The starting design was a nanobody (VHH) that sat against translation initiation factor 1A 2, holding on mainly through its CDR2 and CDR3 loops.

Target: MSDESGRRNLRMPNDDEVFAVVKRHDGGNHVTLQCEDGKERMGRIPGRMKYRTWINEGDVVLAEPWDWQDEKANVEWRYSDQDADQLREEGHIE

Starting nanobody: DVQLVESGGGLVQPGGSLRLSCAASGFTISRYTLGWFRQAPGKEREFIGAIRWSSGRLYYAVSEKGRFTISRDNSKNTLYLQMNSLRPEDTAVYYCAAWRLRAGSGGGGLYLYWGQGTLVTVSS

Modelled complex:
């Protein structure tokens, strides 16, 4: 469903998710995330994503912090460059 | 440029309450997350909590014990920290901060700005 301007419906974080940016790729299925709550976390790229999505430094993602280890998070969604541009235009990130 | 000015610090007895303010100016506040940190003598700066200004979404440190409440006044561009049931270990310089995510080819990170801090002393 697109809005009147032709913009896409952006996935927004639920209560368990935060916006984050990838600071660096740590190899394998791990990334260092700068999260919008100010915390830096070790992000895990789940198996369902690693064969369909390439995650690069500077990418905007949604992260779900672990309940018992707040320093870690699962990467739940990667925004395309187009959708990241829309996030910027709407003021959700830089 | 971004300016953050904390106020409301002072001397308070154990069990008391104090409300800190952070007046923000020089930027489009709705694009930022604003929050509170503290630094006790000899310790690292500690995150307390924050609010994403546009949505009002709150973030508290996992270690936060529910004695502190973050709020804002949109009409005054002012962030608040309400501190209740204060203890001597809450003695610290309290800092306001404002940040937004930095994405793109230079790698991920934050644009992050700090206030000058306000001293809170909890003592008999």

Every structure and outcome here came from computer prediction, and none was measured at the bench. Residues are numbered sequentially along each chain, without an antibody scheme.

In CDR3, L101 nestled among target F19, A20, V21, Q34, C35, E36 and I93. Binder W99 lay across target D37 and G38, while binder R100 and Y111 met the target's terminal E94. The loop's G104 and G108 made backbone hydrogen bonds with target G58 and V22, respectively. From CDR2, R52 and R57 bonded to the target's backbone, and Y59 to its E36.

The first round tried R31K+Y59K, and predicted affinity fell sharply. R31 in CDR1 had only grazed the target, whereas Y59 had hydrogen-bonded to target E36 and rested against E36 and D37. The variant could not be placed reliably. Losing the tyrosine ring seemed the likelier cause, though neither swap was tested alone. The starting design remained the baseline, the best so far and the parent of each new variant.

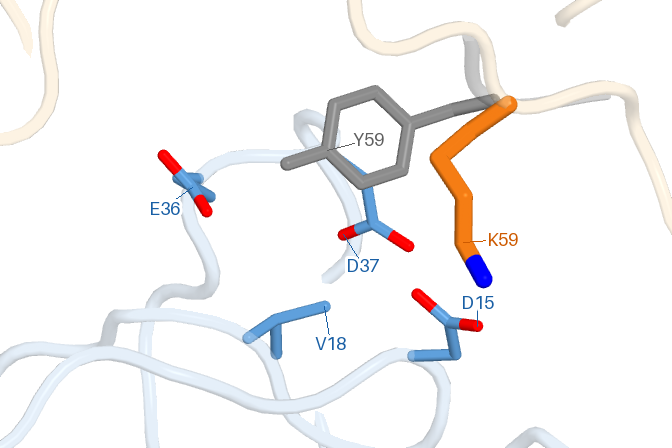
Y59K overlaid on the earlier pose near target E36 and D37, with the old side chain gray, the new one orange and target residues blue. Only one of the repeated predictions is pictured each time, with dashes for its possible hydrogen bonds; the discussion ignores those that don't recur across predictions.

R100E gave a poorer predicted binder. The arginine had hydrogen-bonded to the backbone of target I93 and leaned on E94. Glutamate lost that bond and put a negative charge beside E94, probably causing repulsion. Binder G108 also lost its bond to target V22.

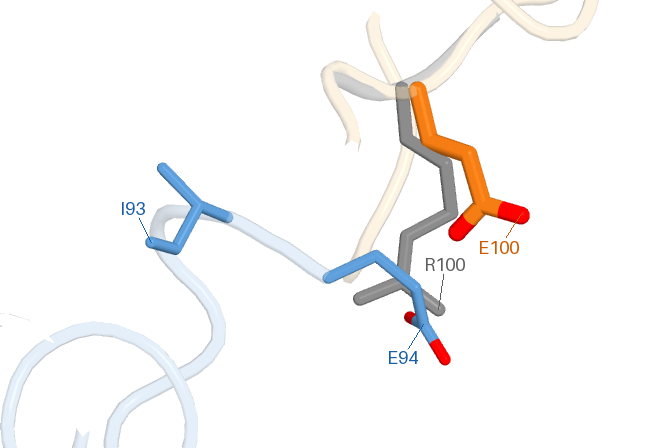
R100E beside target I93 and E94.

With R100S+L101Q, predicted binding was greatly reduced, and no dependable pose emerged. Serine removed the arginine that had reached target I93, while glutamine put a polar amide where leucine had fitted among target F19, V21 and I93. Either could have been costly.

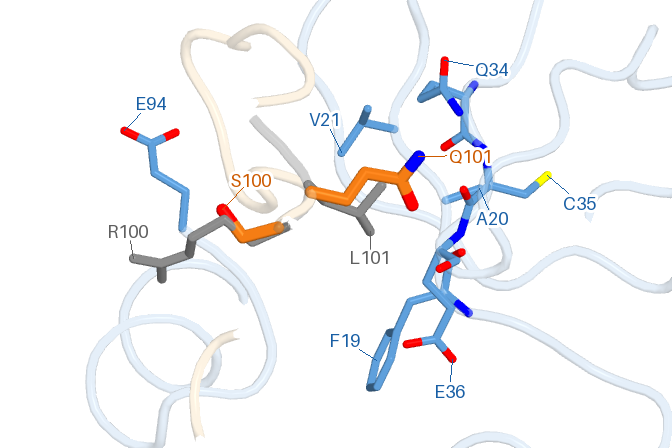
R100S+L101Q overlaid on the earlier pose, with target F19, V21, E36 and E94.

Next came T33V in CDR1, and predicted affinity rose. Threonine had hardly reached target E36, but valine, similar in shape with a methyl replacing the hydroxyl, settled against it. Binder R52 also gained a hydrogen bond to target H92, suggesting a snugger local fit. V33 joined the baseline.

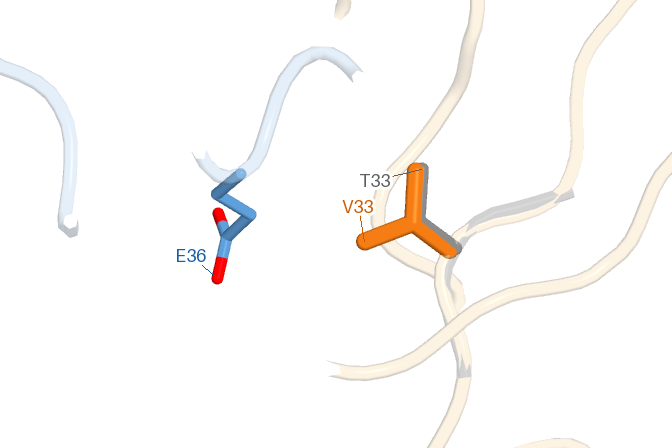
T33V next to target E36.

R52K improved predicted binding and was kept too. In the baseline, R52 had touched target F19 and E36, with a salt bridge to E36 and a hydrogen bond to H92. Lysine preserved these polar links but left F19, and binder Y59 lost some packing. The contacts did not explain the gain.

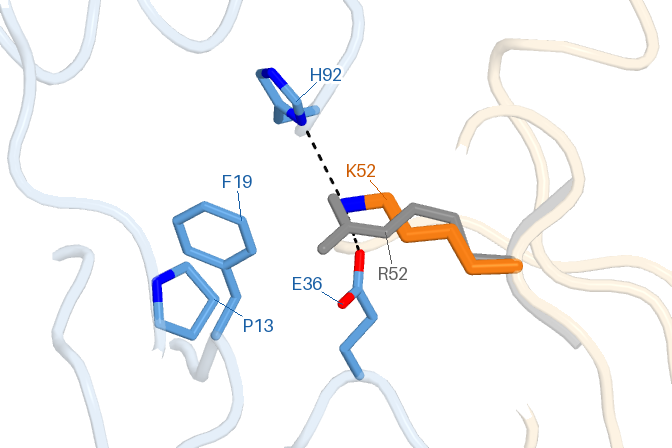
R52K among target F19, E36 and H92.

After R102N, the design was expected to be a much weaker binder. Arginine had merely brushed target V21 and E94, and asparagine still brushed V21. Further along CDR3, however, G104 and G108 lost their backbone bonds to the target, so R102 may have supported the loop's shape.

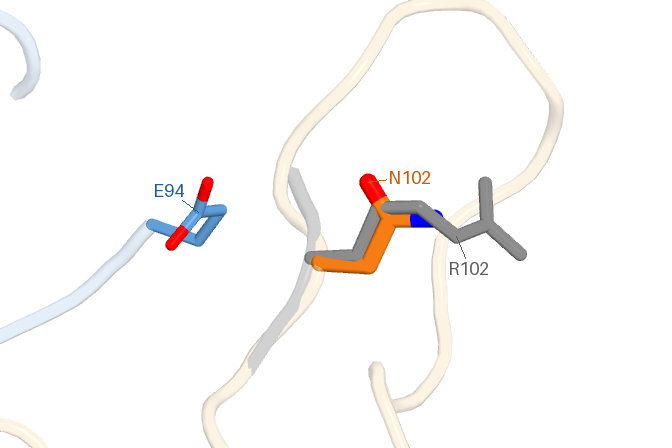
R102N near target E94.

G109D lowered predicted affinity. Glycine had sat loosely by target V21 and Q34, and aspartate only skimmed Q34. Other binder residues gained packing, leaving no obvious cause in the contacts. Perhaps the loop needed glycine's flexibility, or an added acid suited this acidic surface poorly.

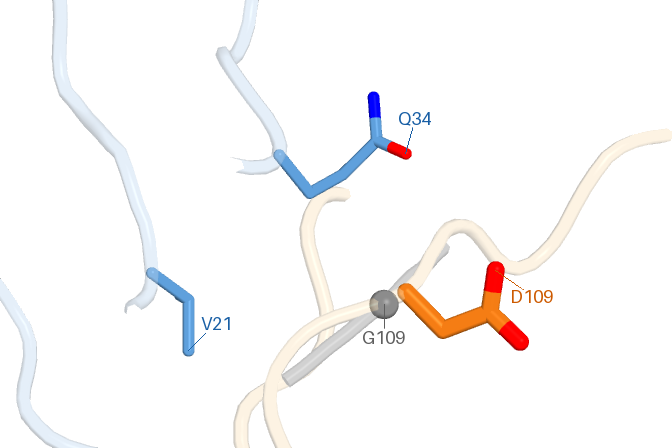
G109D with target V21 and Q34.

R57M made a far poorer predicted binder. Arginine had donated hydrogen bonds to the backbone of target D15 and E17. Methionine's side chain, long but unable to donate such bonds, found no lasting contact.

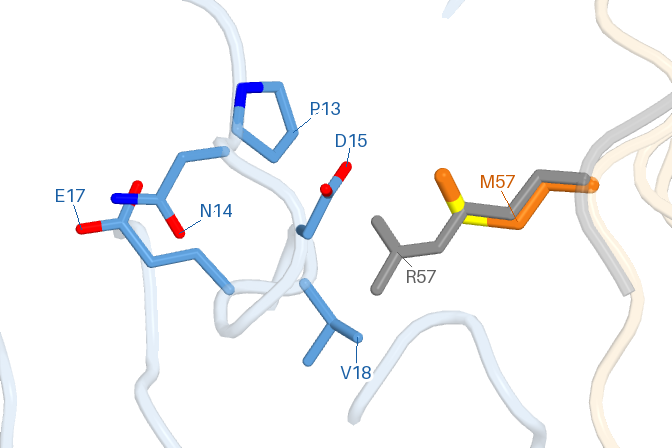
R57M facing target D15, E17 and their neighbors.

For K52H+R102Q, predicted affinity dropped steeply. The shorter, mostly neutral histidine lost lysine's salt bridge to target E36 and hydrogen bond to H92. Glutamine at 102 stayed as peripheral as arginine had been, but that position had already proved sensitive, so both swaps may have contributed.

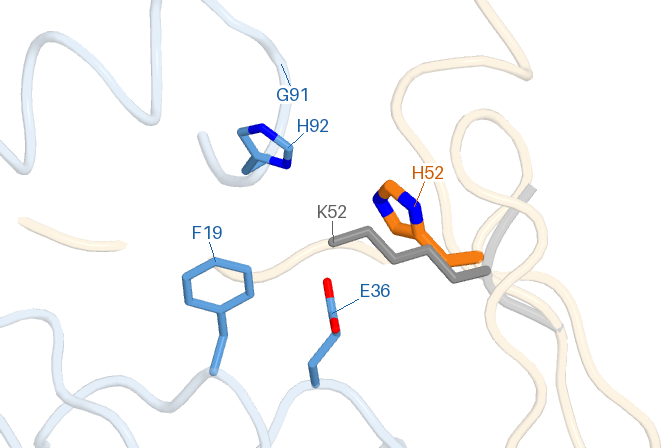
K52H near target E36, G91 and H92.

R57T reduced predicted binding severely. Like methionine, threonine made no stable contact, and the bonds to target D15 and E17 vanished. Taken together, the results suggested that this position needed both reach and a hydrogen-bond donor, which arginine combines.

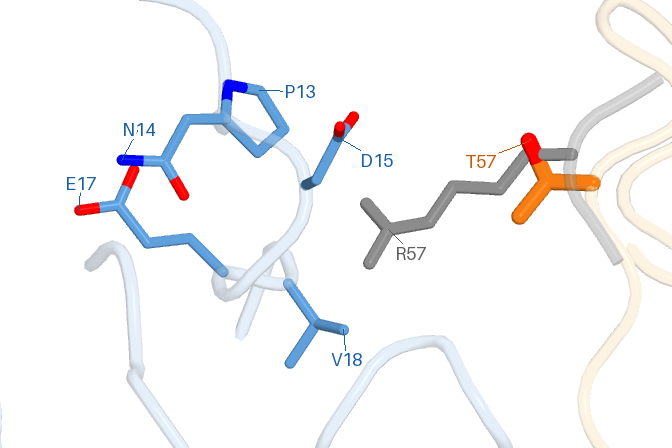
R57T alongside target D15, E17 and V18.

The A103H+G104L variant was expected to bind far more weakly. A103 had sat lightly between target V21, G58, V60, R88, I93 and E94, and G104 had bonded to the backbone of target G58. No trustworthy pose was found afterward. The bulky pair may have crowded this turn, although their effects could not be separated.

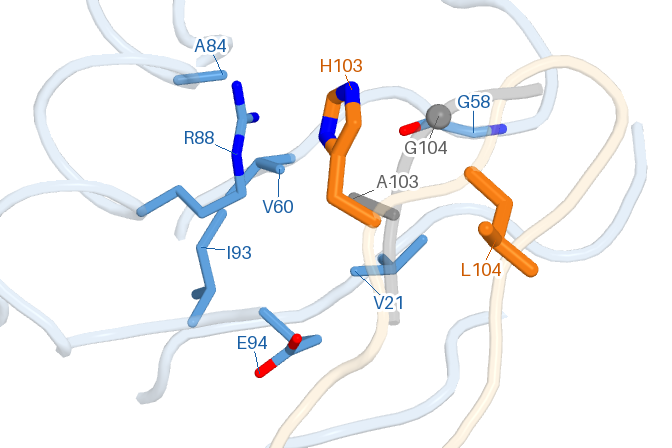
A103H+G104L amid target V21, G58, V60, R88 and E94.

W99N+G108E also sent predicted affinity far down, leaving the binding pose uncertain. Tryptophan had hydrogen-bonded to the backbone of target E36 and covered D37 and G38, while G108 had paired with the backbone of target V22. Losing the broad ring, burdening the glycine site with an acid, or both could have been responsible.

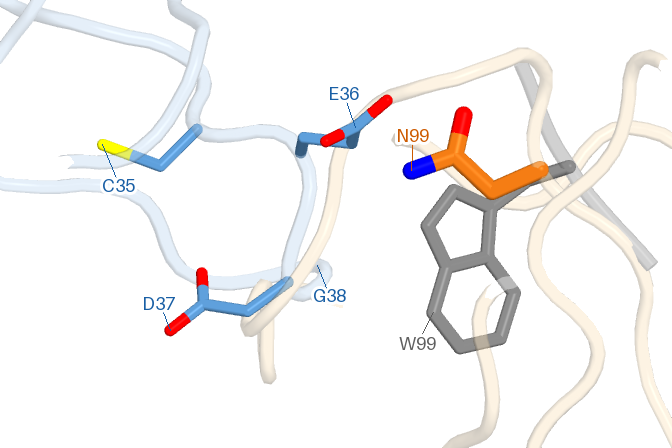
W99N overlaid on the earlier pose by target E36, D37 and G38.

R100H+Y111R yielded a weaker predicted binder. Histidine hydrogen-bonded to target E94, but gave up arginine's bond to target I93 and the salt bridge it made with E94 in this baseline. At 111, arginine scarcely met E94, where tyrosine had rested against it. Hydrogen bonds from binder Y59 and G108 disappeared as well.

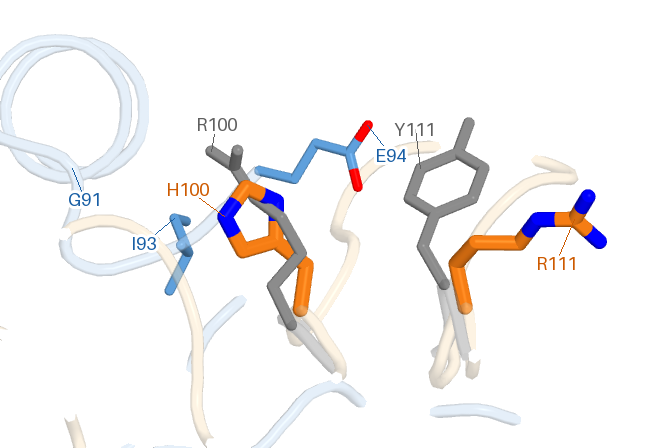
R100H+Y111R around target I93 and E94.

With A103S+Y111S, predicted binding was improved. Where alanine had made only glancing contact, S103 hydrogen-bonded to target R88 and to the backbone of E94. S111 replaced tyrosine's packing on E94 with a hydrogen bond. Small hydroxyl groups apparently suited this charged corner, even though binder R100 lost its salt bridge. Both serines entered the baseline, with the credit undivided.

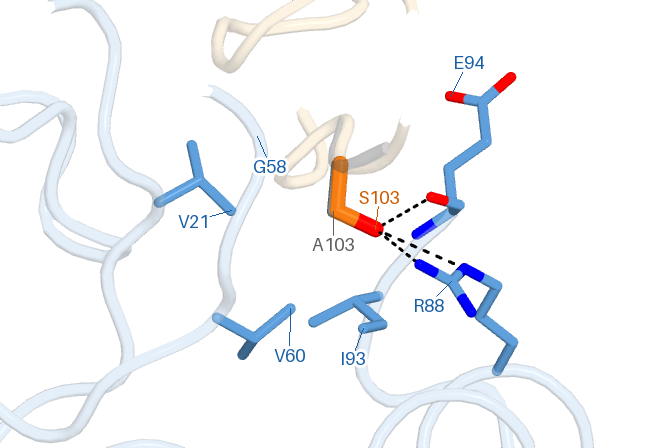
A103S with target V21, G58, R88 and E94.

Predicted affinity fell with S103V. Valine leaned on target V21 and G58 but lost serine's bonds to R88 and E94, and binder G104 and G108 lost their backbone links. Nonpolar packing seemed a poor trade for that polar network.

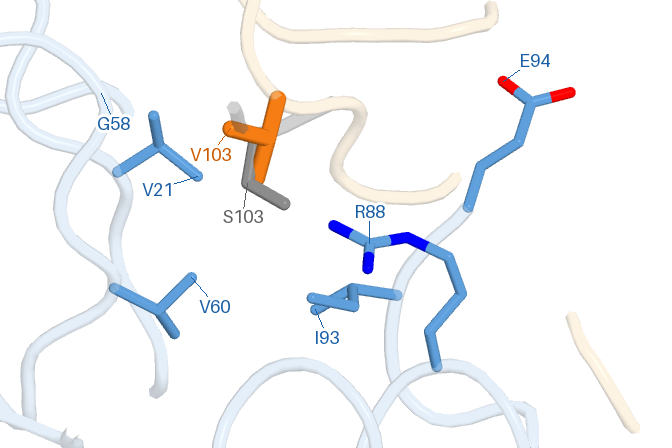
S103V between target V21, G58, R88 and E94.

W99H+R100F produced a much poorer predicted binder with no reliable pose. The swaps shrank the ring that had covered target D37 and G38 and removed the positive side chain beside target I93 and E94. This round alone could not apportion the damage.

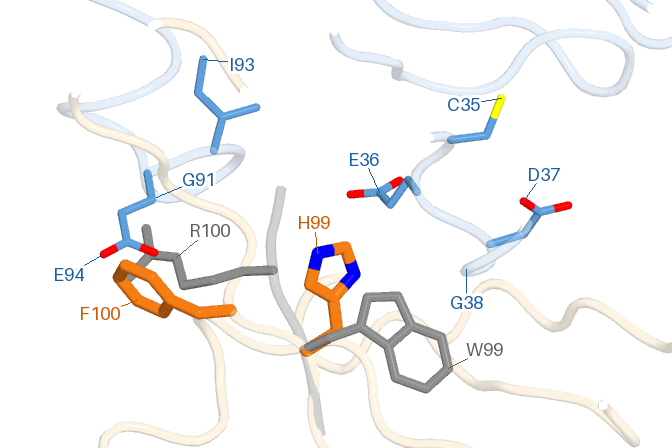
W99H+R100F overlaid on the earlier pose, with target E36, D37, I93 and E94.

R31L+G104S left predicted binding essentially unchanged, and the baseline stayed. Leucine rested on target G91, as arginine by then did. S104 lost glycine's backbone bond to target G58, and binder S103 lost part of its bonding to target E94. Those links appeared dispensable here, unless one swap offset the other.

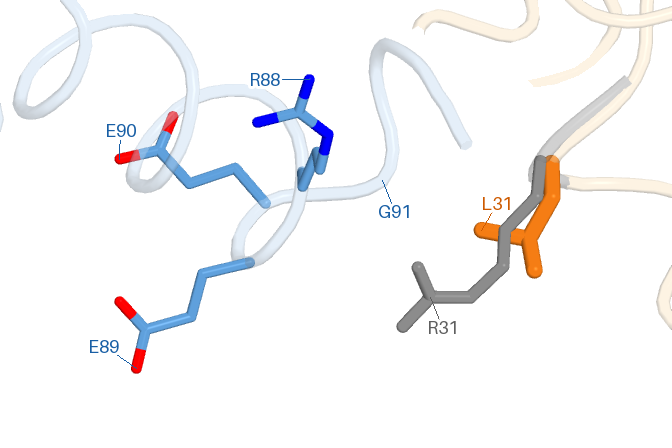
R31L near target R88, E89, E90 and G91.

W99H on its own cut predicted affinity drastically, and the nanobody could not be positioned with confidence. Histidine is aromatic and can donate a hydrogen bond, but it was probably too small to reach the backbone of target E36 while covering D37 and G38 as tryptophan had.

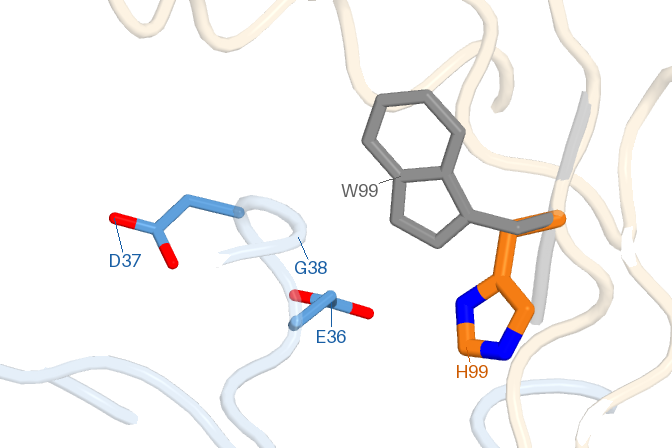
W99H overlaid on the earlier pose beside target E36, D37 and G38.

The best design overall carried T33V+R52K+A103S+Y111S. It was expected to be a far stronger binder than the start, and its interface was modelled with confidence.

Final nanobody: DVQLVESGGGLVQPGGSLRLSCAASGFTISRYVLGWFRQAPGKEREFIGAIKWSSGRLYYAVSEKGRFTISRDNSKNTLYLQMNSLRPEDTAVYYCAAWRLRSGSGGGGLSLYWGQGTLVTVSS

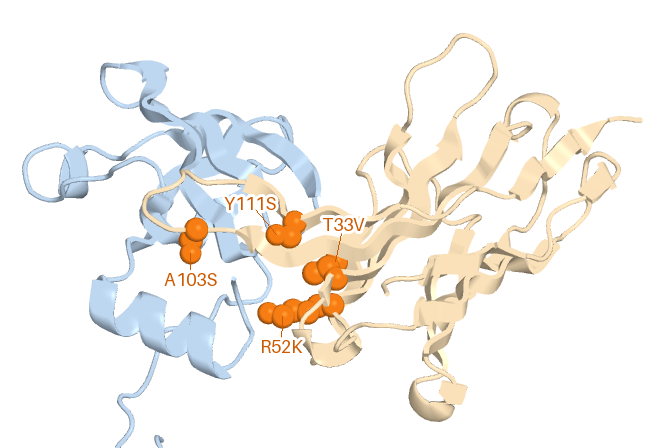
The whole final complex, with the target pale blue, the binder pale orange and the side chains changed from the start as orange spheres.

For this target, the predictions favored a CDR3 with a large aromatic at 99 over target D37 and G38, arginine at 100 beside target I93 and E94, and leucine at 101 in the patch around target F19 and V21, though that leucine was never swapped alone. They preferred small hydrogen-bonding serines at 103 and 111, introduced together, near the target's terminus. Outside CDR3, they favored valine at 33, lysine at 52 and probably tyrosine at 59 around target E36, with arginine at 57 reaching the backbone of target D15 and E17.

They disfavored acids at binder positions 100 and 109, valine at 103, paired bulky residues at 103 and 104, a smaller ring at 99, and side chains at 57 lacking either length or a donor. They also favored keeping binder R102, which mattered despite having little direct contact with the target.